User: A phenylalanine on a loop, flanked by isoleucines in and beside a strand, marks this site on the target, a YopX protein domain-containing protein. The binder is a 66-residue minibinder.

Target: MIPKFRYWSNALQKVADVIAINFIKNEVTILPESTGYIVPLNEEYLMQSTGLFDKNGTEIFEGDIIKMRFPMDRRFIGRFKVIKDPVSPRIGLLDESLTTEVYDLYNYMPDYYEVAGNVFEEVVG

Starting binder: GPRFKSVEDFLEYLKKRYSRLIPAKTFEEAQELVKRLVNDEIEAIIVIKIDNDRYYVAVRRKSDAQ

The predicted pose of the binder on its target:
């Protein structure tokens, strides 16, 4: 599976699809709406797809905020940021308010996940 | 800097400025191609997700970069 990327355009205040990365010039080409741009790459703004989809079929990216609950059960587990684990080459879930410990994204079924927002954009409540 | 109306417009931009577009199945393969191809005379970029599940490494001579 080929991973997709998104990029936060600080200038446009929008998350955009990435269509190219130039490793020589350290640039990224983004297509936020109907007009594409080449901008200097800030790796903090680059968001890789997890390859997973939430219960509504929404693709999950790094930087997304996920609301988790058990299917068929109203118990709310929490809200988590999707991050790259700083101590291993994996993508995980972090609740900054509770811990620095990163949980494995693949330990739960997609039916438990709902994308509720992204760290760069407004959280949809 | 350059502006693009679509992914197709960006692809046409690449075809005019680069001598080859080399397909790769994964990002890791594209990165390896860049490592193997780039030197004092050759430069490259990776194009990710142009409307499909495909990567391209676009290469050109640095002397052609103007």
């Amino acid at each position: 599976m080929i991973p997709k990327f998104r990029y936060w355009s600080n200038a446009l205040q929008k998350v955009a699809d990435v269509i190219a990365i130039n490793f020589i010039k350290n640039e990224v080409t983004i297509l936020p709406e109907s007009t594409g741009y080449i901008v200097p790459l800030n790796e903090e703004y680059l968001m890789q797809s997890t390859g997973l989809f939430d219960k509504n079929g929404t693709e999950i990216f790094e930087g997304d905020i996920i609301k988790m609950r058990f299917p068929m059960d109203r118990r709310f587990i929490g809200r988590f940021k999707v991050i790259k684990d700083p101590v291993s080459p994996r993508i995980g879930l972090l609740d900054e308010s509770l811990t620095t410990e990163v949980y494995d994204l693949y330990n739960y079924m997609p039916d438990y996940y709902e994308v509720a927002g992204n760290v760069f954009e407004e959280v949809v409540g | 800097g350059p502006r693009f109306k679509s992914v197709e417009d960006f692809l046409e931009y690449l075809k005019k400025r680069y001598s080859r577009l080399i397909p790769a199945k994964t990002f890791e393969e594209a990165q390896e191609l860049v490592k193997r191809l780039v030197n004092d005379e050759i430069e490259a970029i990776i194009v990710i997700k142009i409307d499909n599940d495909r990567y391209y490494v676009a290469v050109r001579r640095k002397s052609d970069a103007q």

How should I read the comparisons?

Model: All structures and outcomes here are computational predictions, not experimental measurements. Each step makes substitutions in the parent, the best design so far, and is compared with it.

User: The first step is Val47Ser. Val47, on the binder's second strand, only grazes target Ile19 and Ala20.

Model: The variant ranks lower, and no reliable binding arrangement emerges. Valine suits strands better than serine does, so it may support the neighboring binder residues Ile46 and Ile48, which hydrogen-bond to the target's backbone.

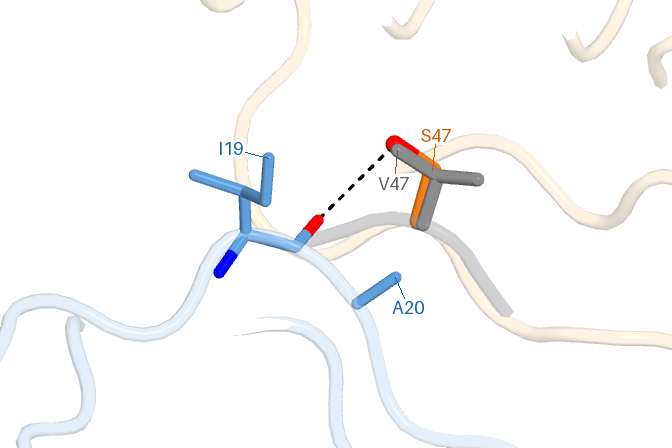
Val47Ser beside target Ile19 and Ala20, with the old side chain in gray, the new one in orange and target residues in blue. In every panel, a dashed line is a polar contact in that particular model; the discussion ignores those that don't recur across predictions.

User: What about Pro2Val? Pro2 lies in the binder's opening loop, against target Ile38.

Model: Predicted binding is weaker, and the binder's placement becomes uncertain. Both residues are nonpolar, so proline's rigidity may be what matters in this loop.

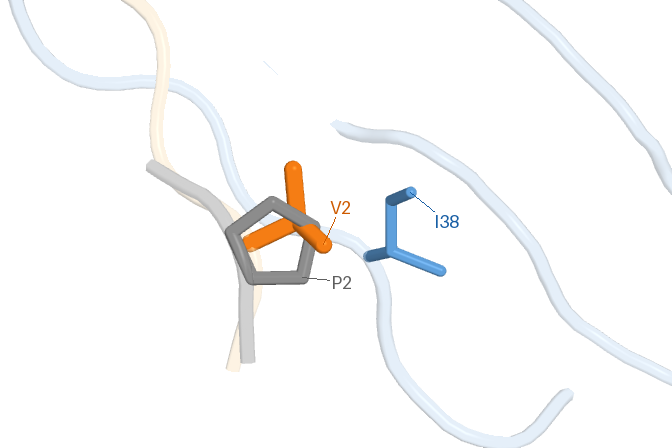
Pro2Val near target Ile38.

User: Next is Glu8Lys/Gln31Lys. Glu8, in the first helix, has no lasting target contact. Gln31, in the second, rests against target Phe23.

Model: This pair ranks higher and becomes the parent. Lys8 stays clear of the target, while Lys31 keeps the Phe23 contact. Elsewhere, binder Val34 meets target Ile24, binder Glu43 forms a salt bridge with target Lys25, and binder Asn52 makes a backbone hydrogen bond with target Ile2. The binder seems to settle more fully, but neither substitution can be credited alone.

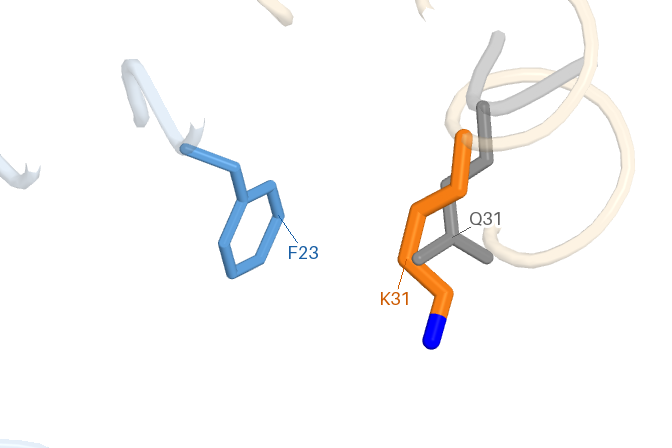
Gln31Lys beside target Phe23.

User: And Lys5Tyr, in the opening loop, where the lysine just brushes target Ser34?

Model: Predicted affinity is essentially unchanged, so the parent stays. The tyrosine skims target Ser34 and Thr35, probably too lightly for its ring to contribute.

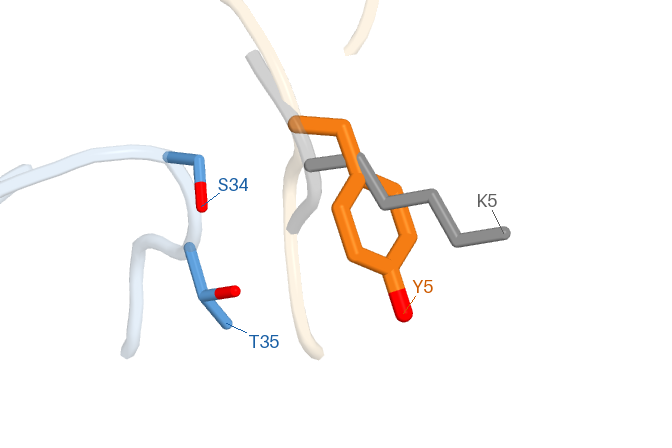
Lys5Tyr near target Ser34 and Thr35.

User: Glu43Ile replaces the second-strand glutamate that pairs with target Lys25. What happens?

Model: It is strongly disfavored by the calculation, which finds no dependable complex. Isoleucine cannot form the salt bridge. Binder Arg60 also lies near target Lys25 in the starting design, so the acid may help offset two neighboring positive charges.

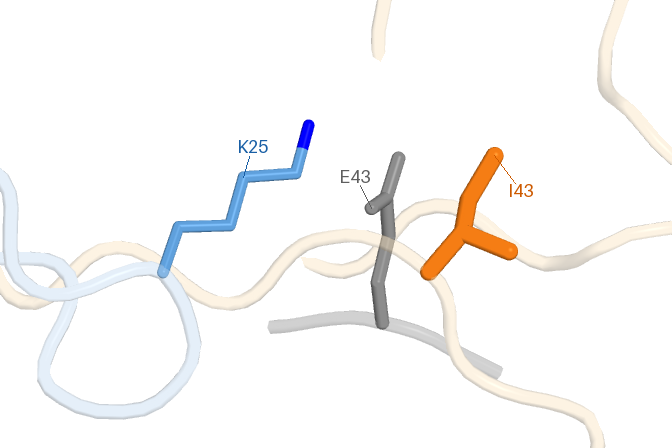
Glu43Ile laid onto the parent's pose, beside target Lys25.

User: Phe4Gln/Asn52Trp alters two loops. Phe4 contacts target Thr29, Gly36 and Ile38, with a backbone hydrogen bond to Gly36. Asn52 touches target Met1 and hydrogen-bonds with Ile2 and Lys4.

Model: Predicted affinity decreases sharply, and the docking is no longer trustworthy. Glutamine gives up a broad aromatic surface, while tryptophan puts bulk where a small polar residue sat. Either or both could be responsible.

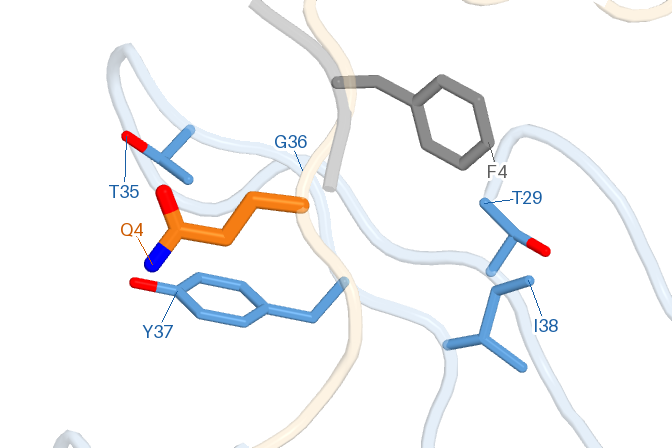
Phe4Gln laid onto the parent's pose, among target Thr29, Thr35, Gly36, Tyr37 and Ile38.

User: How does Val34Ile fare? Val34 is on the second helix, against target Ile24.

Model: It ranks lower, with no well-defined bound arrangement. Isoleucine adds just one carbon, which suggests little spare room there, either against the target or within the binder.

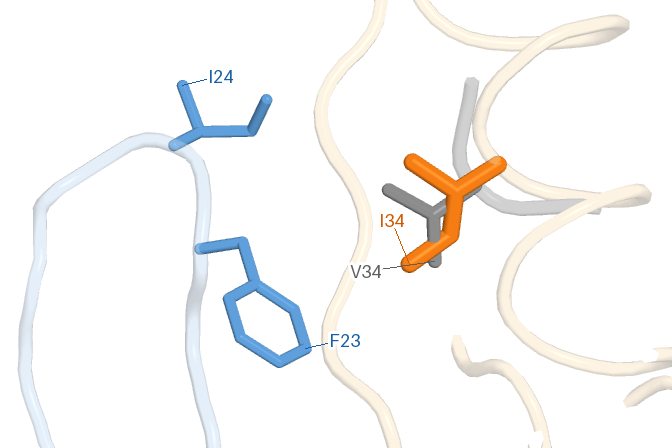
Val34Ile near target Phe23 and Ile24.

User: Now Arg54Tyr, on the third strand. The arginine makes only glancing contact with target Ile2.

Model: Predicted binding is much weaker, and the binder cannot be placed with confidence. Losing so faint a contact does not explain this. The ring might disturb the binder's own structure nearby.

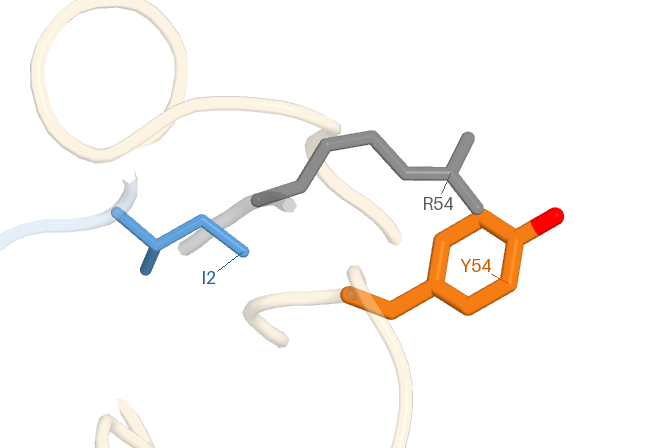
Arg54Tyr near target Ile2.

User: In Lys5Glu/Phe27Val, Lys5 again just reaches target Ser34, while Phe27, on the second helix, lies against target Phe5, Ile21 and Phe23.

Model: The pair ranks far lower and yields no credible complex. Valine is probably too small to cover that hydrophobic cluster. Binder position 5 tolerates tyrosine, which points toward Phe27Val as the cause, but the charge reversal is not tested alone.

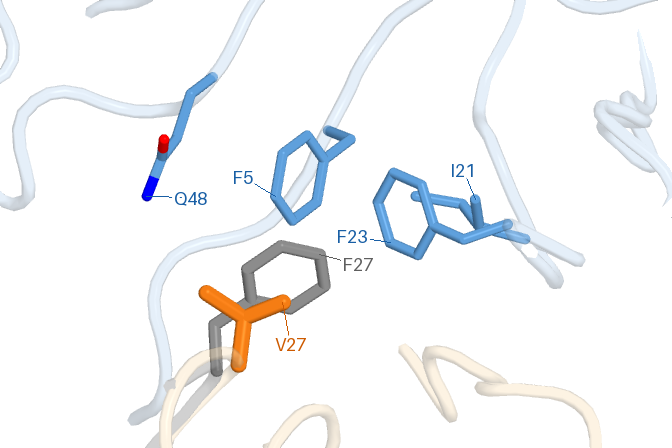
Phe27Val laid onto the parent's pose, with target Phe5, Ile21, Phe23 and Gln48.

User: What does Ile45Leu do? Ile45 is on the second strand, touching target Asn22.

Model: The calculation favors it, and it is carried forward in the new parent. Leucine touches the same Asn22, so the contacts do not reveal why. Branching farther from the backbone may give it a more comfortable fit.

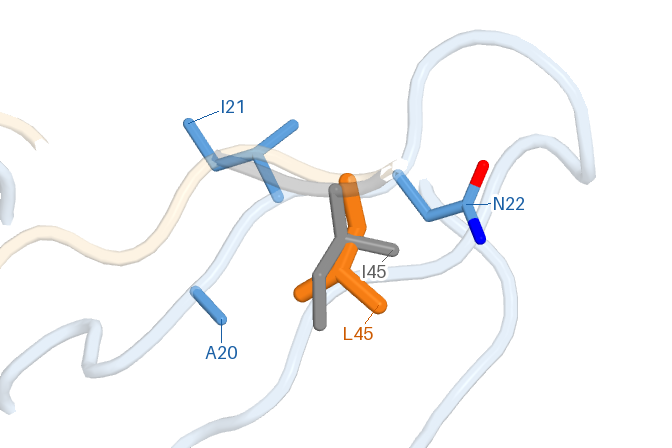
Ile45Leu beside target Ala20, Ile21 and Asn22.

User: Farther along that strand comes Ile48Tyr. Ile48 nestles against target Phe5 and Ile21, and its backbone hydrogen-bonds with Ile19.

Model: There is a large decrease in predicted affinity. Tyrosine touches target Lys4 and Phe5, but the Ile21 contact and the bond to Ile19 are gone. Binder Phe27 also loses target Ile21, Lys31 loses Phe23, and Asn52 loses its backbone bond to Ile2. The ring seems too large for the space and may lever the proteins apart.

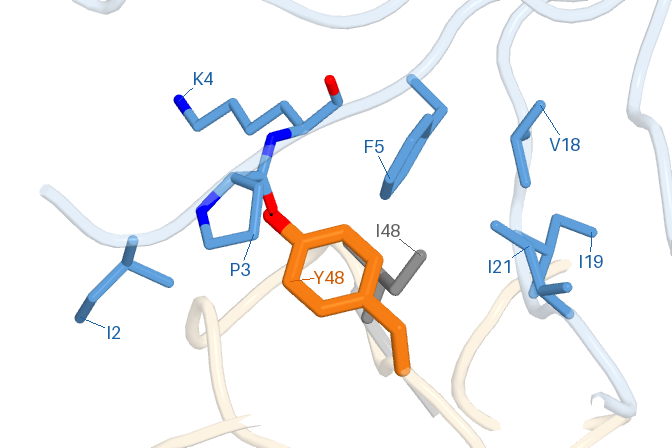
Ile48Tyr among target Ile2, Pro3, Lys4, Phe5, Val18, Ile19 and Ile21.

User: Consider Ser6Phe/Lys49Leu. Ser6, in the opening loop, hardly reaches target Leu31. Lys49, on the second strand, forms a salt bridge with target Asp17 and touches Ile19.

Model: The combination is heavily disfavored by the calculation, leaving the binding mode unresolved. Phenylalanine could crowd the start of the first helix, and leucine changes the chemistry beside Asp17. This step cannot separate their effects.

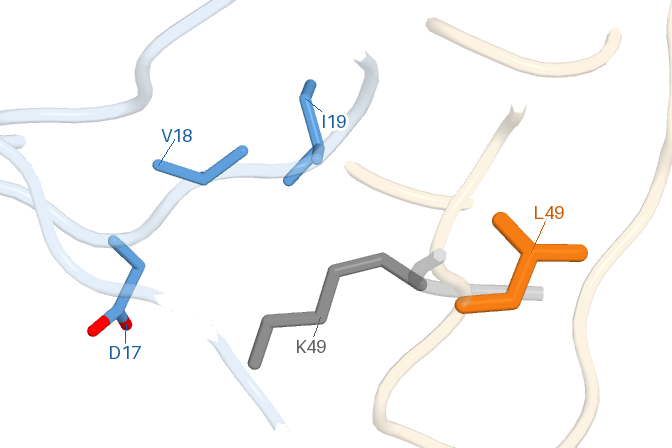
Lys49Leu near target Asp17, Val18 and Ile19.

User: Arg54Gln returns to the arginine at the edge of target Ile2. What is the outcome?

Model: It ranks about level with the parent, which is kept. Glutamine grazes Ile2 too, and binder Lys49 gains a backbone hydrogen bond with target Ile19. The positive charge therefore seems dispensable, and the earlier loss probably reflects something about tyrosine itself.

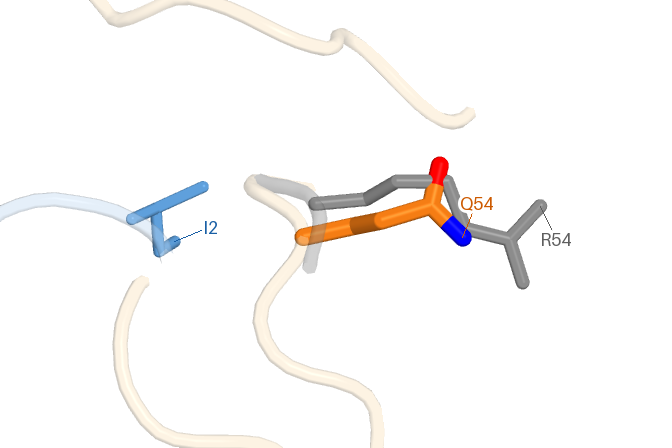
Arg54Gln near target Ile2.

User: And Asp51Glu? Asp51 sits in the loop between the second and third strands, in faint contact with target Ile2.

Model: Predicted binding weakens. Glu51 has no persistent target contact. Binder Ile48 gains target Ile19, and binder Tyr55 shifts its packing from Ile2 to Pro3, while Asn52 loses its backbone bond to Ile2. With the charge unchanged, the longer side chain may be reshaping the turn.

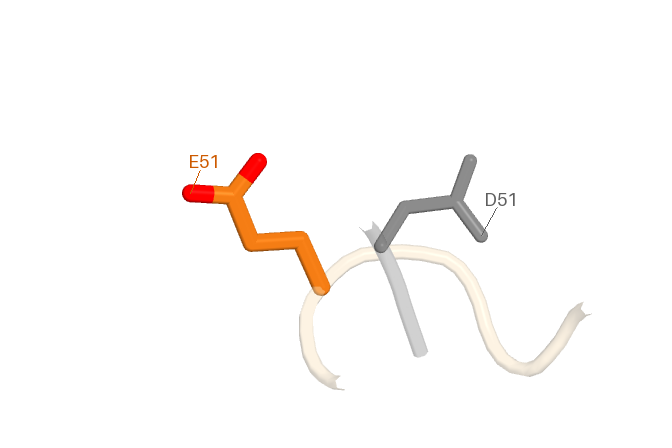
Close-up of Asp51Glu, with no target residue near enough to be drawn.

User: Lys49Asp reverses the charge of the lysine that pairs with target Asp17 and touches Ile19. How does that compare?

Model: It ranks far higher and becomes the parent. Asp49 itself makes no sustained target contact, and binder Asn52 loses its backbone bond to target Ile2. However, binder Phe4 gains target Tyr37, Ile48 gains Ile19, and Ile50 gains Lys4. The old salt bridge is apparently unnecessary, and the short side chain may let its neighbors settle closer. The leucine tried here came with another substitution, so it says little about which property of aspartate helps.

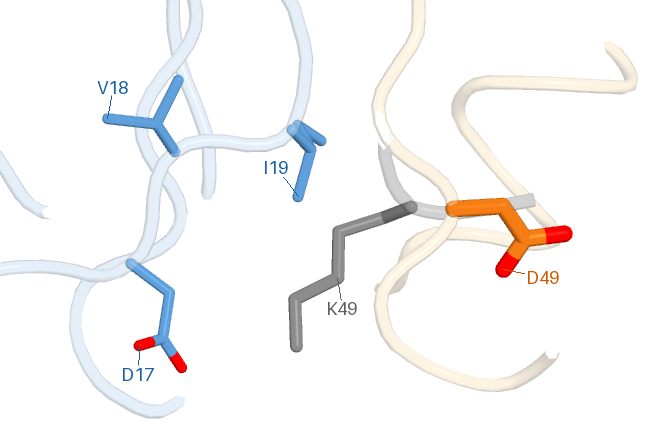
Lys49Asp near target Asp17, Val18 and Ile19.

User: What about Leu45Tyr, where the leucine lies against target Asn22?

Model: Predicted affinity decreases. Tyrosine reaches target Ala20 as well as Asn22, but the salt bridge between binder Glu43 and target Lys25 disappears. The bulkier ring may displace that end of the strand, costing more than its added contact provides.

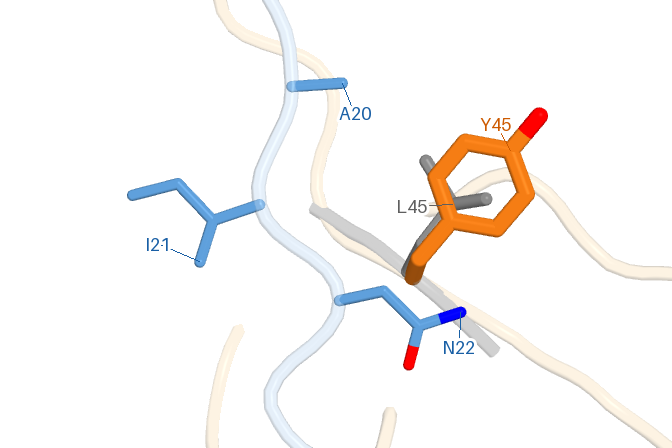
Leu45Tyr beside target Ala20, Ile21 and Asn22.

User: Asp53Gly/Tyr55Lys is on the third strand. Asp53 touches target Met1 and Ile2 and forms a salt bridge with Lys4. Tyr55 leans on target Ile2 and hydrogen-bonds to the backbone of Pro3.

Model: Predicted binding is far weaker. Gly53 keeps no regular contact, and Lys55 only brushes target Lys4. Binder Ile48 also loses target Ile21, and Ile50 loses Lys4. The hold on the target's N-terminus seems to loosen as an acid leaves and a positive charge arrives near Lys4, though each substitution's share is unknown.

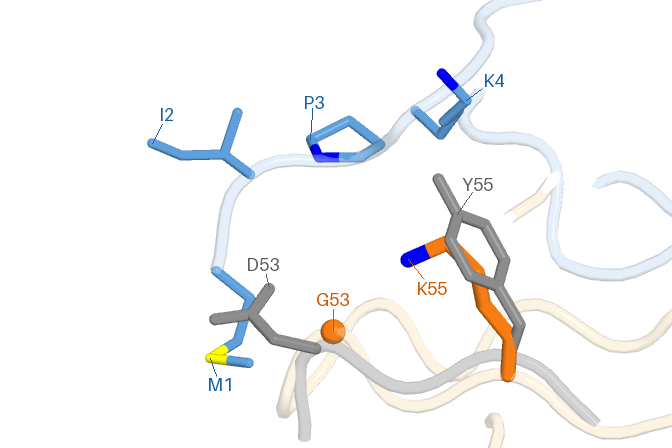
Asp53Gly/Tyr55Lys near target Met1, Ile2, Pro3 and Lys4.

User: Which design is best overall?

Model: The one carrying Glu8Lys/Gln31Lys/Ile45Leu/Lys49Asp. It ranks far higher than the starting binder, and its interface is predicted with confidence.

Final binder: GPRFKSVKDFLEYLKKRYSRLIPAKTFEEAKELVKRLVNDEIEALIVIDIDNDRYYVAVRRKSDAQ

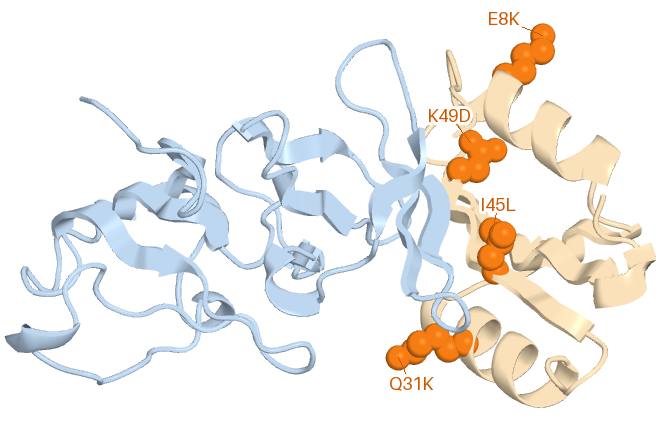
The whole final complex, with the target in pale blue, the binder in pale orange and side chains that differ from the start as orange spheres.

User: So what does this target want from a binder?

Model: The predictions favor a strand that pairs with the target's backbone, through binder Ile46 and Ile48 bonding to target Ile21 and Ile19, surrounded by closely fitted hydrophobic side chains. Binder Phe27 and Ile48 cover the cluster around target Phe5 and Ile21, while Phe27, Lys31 and Ile46 meet Phe23. Binder Val34 and Val38 contact target Ile24, Phe10 lies over Ile19, Ala20 and Thr29, and Pro2 and Phe4 hold the region around Ile38.

At the edges, they favor acids facing the target's lysines, with binder Glu43 at Lys25 and Asp53 at Lys4, and with Tyr55 alongside the N-terminus. Leucine is preferred at binder position 45, and aspartate over lysine at 49, even though that gives up a salt bridge.

They disfavor extra bulk at binder positions 34, 45, 48 and 51, tyrosine at 54, serine at 47, valine at 2 and a nonpolar residue at 43. Replacing Phe4, Phe27, Asp53 or Tyr55 also looks risky, although that evidence comes only from paired substitutions.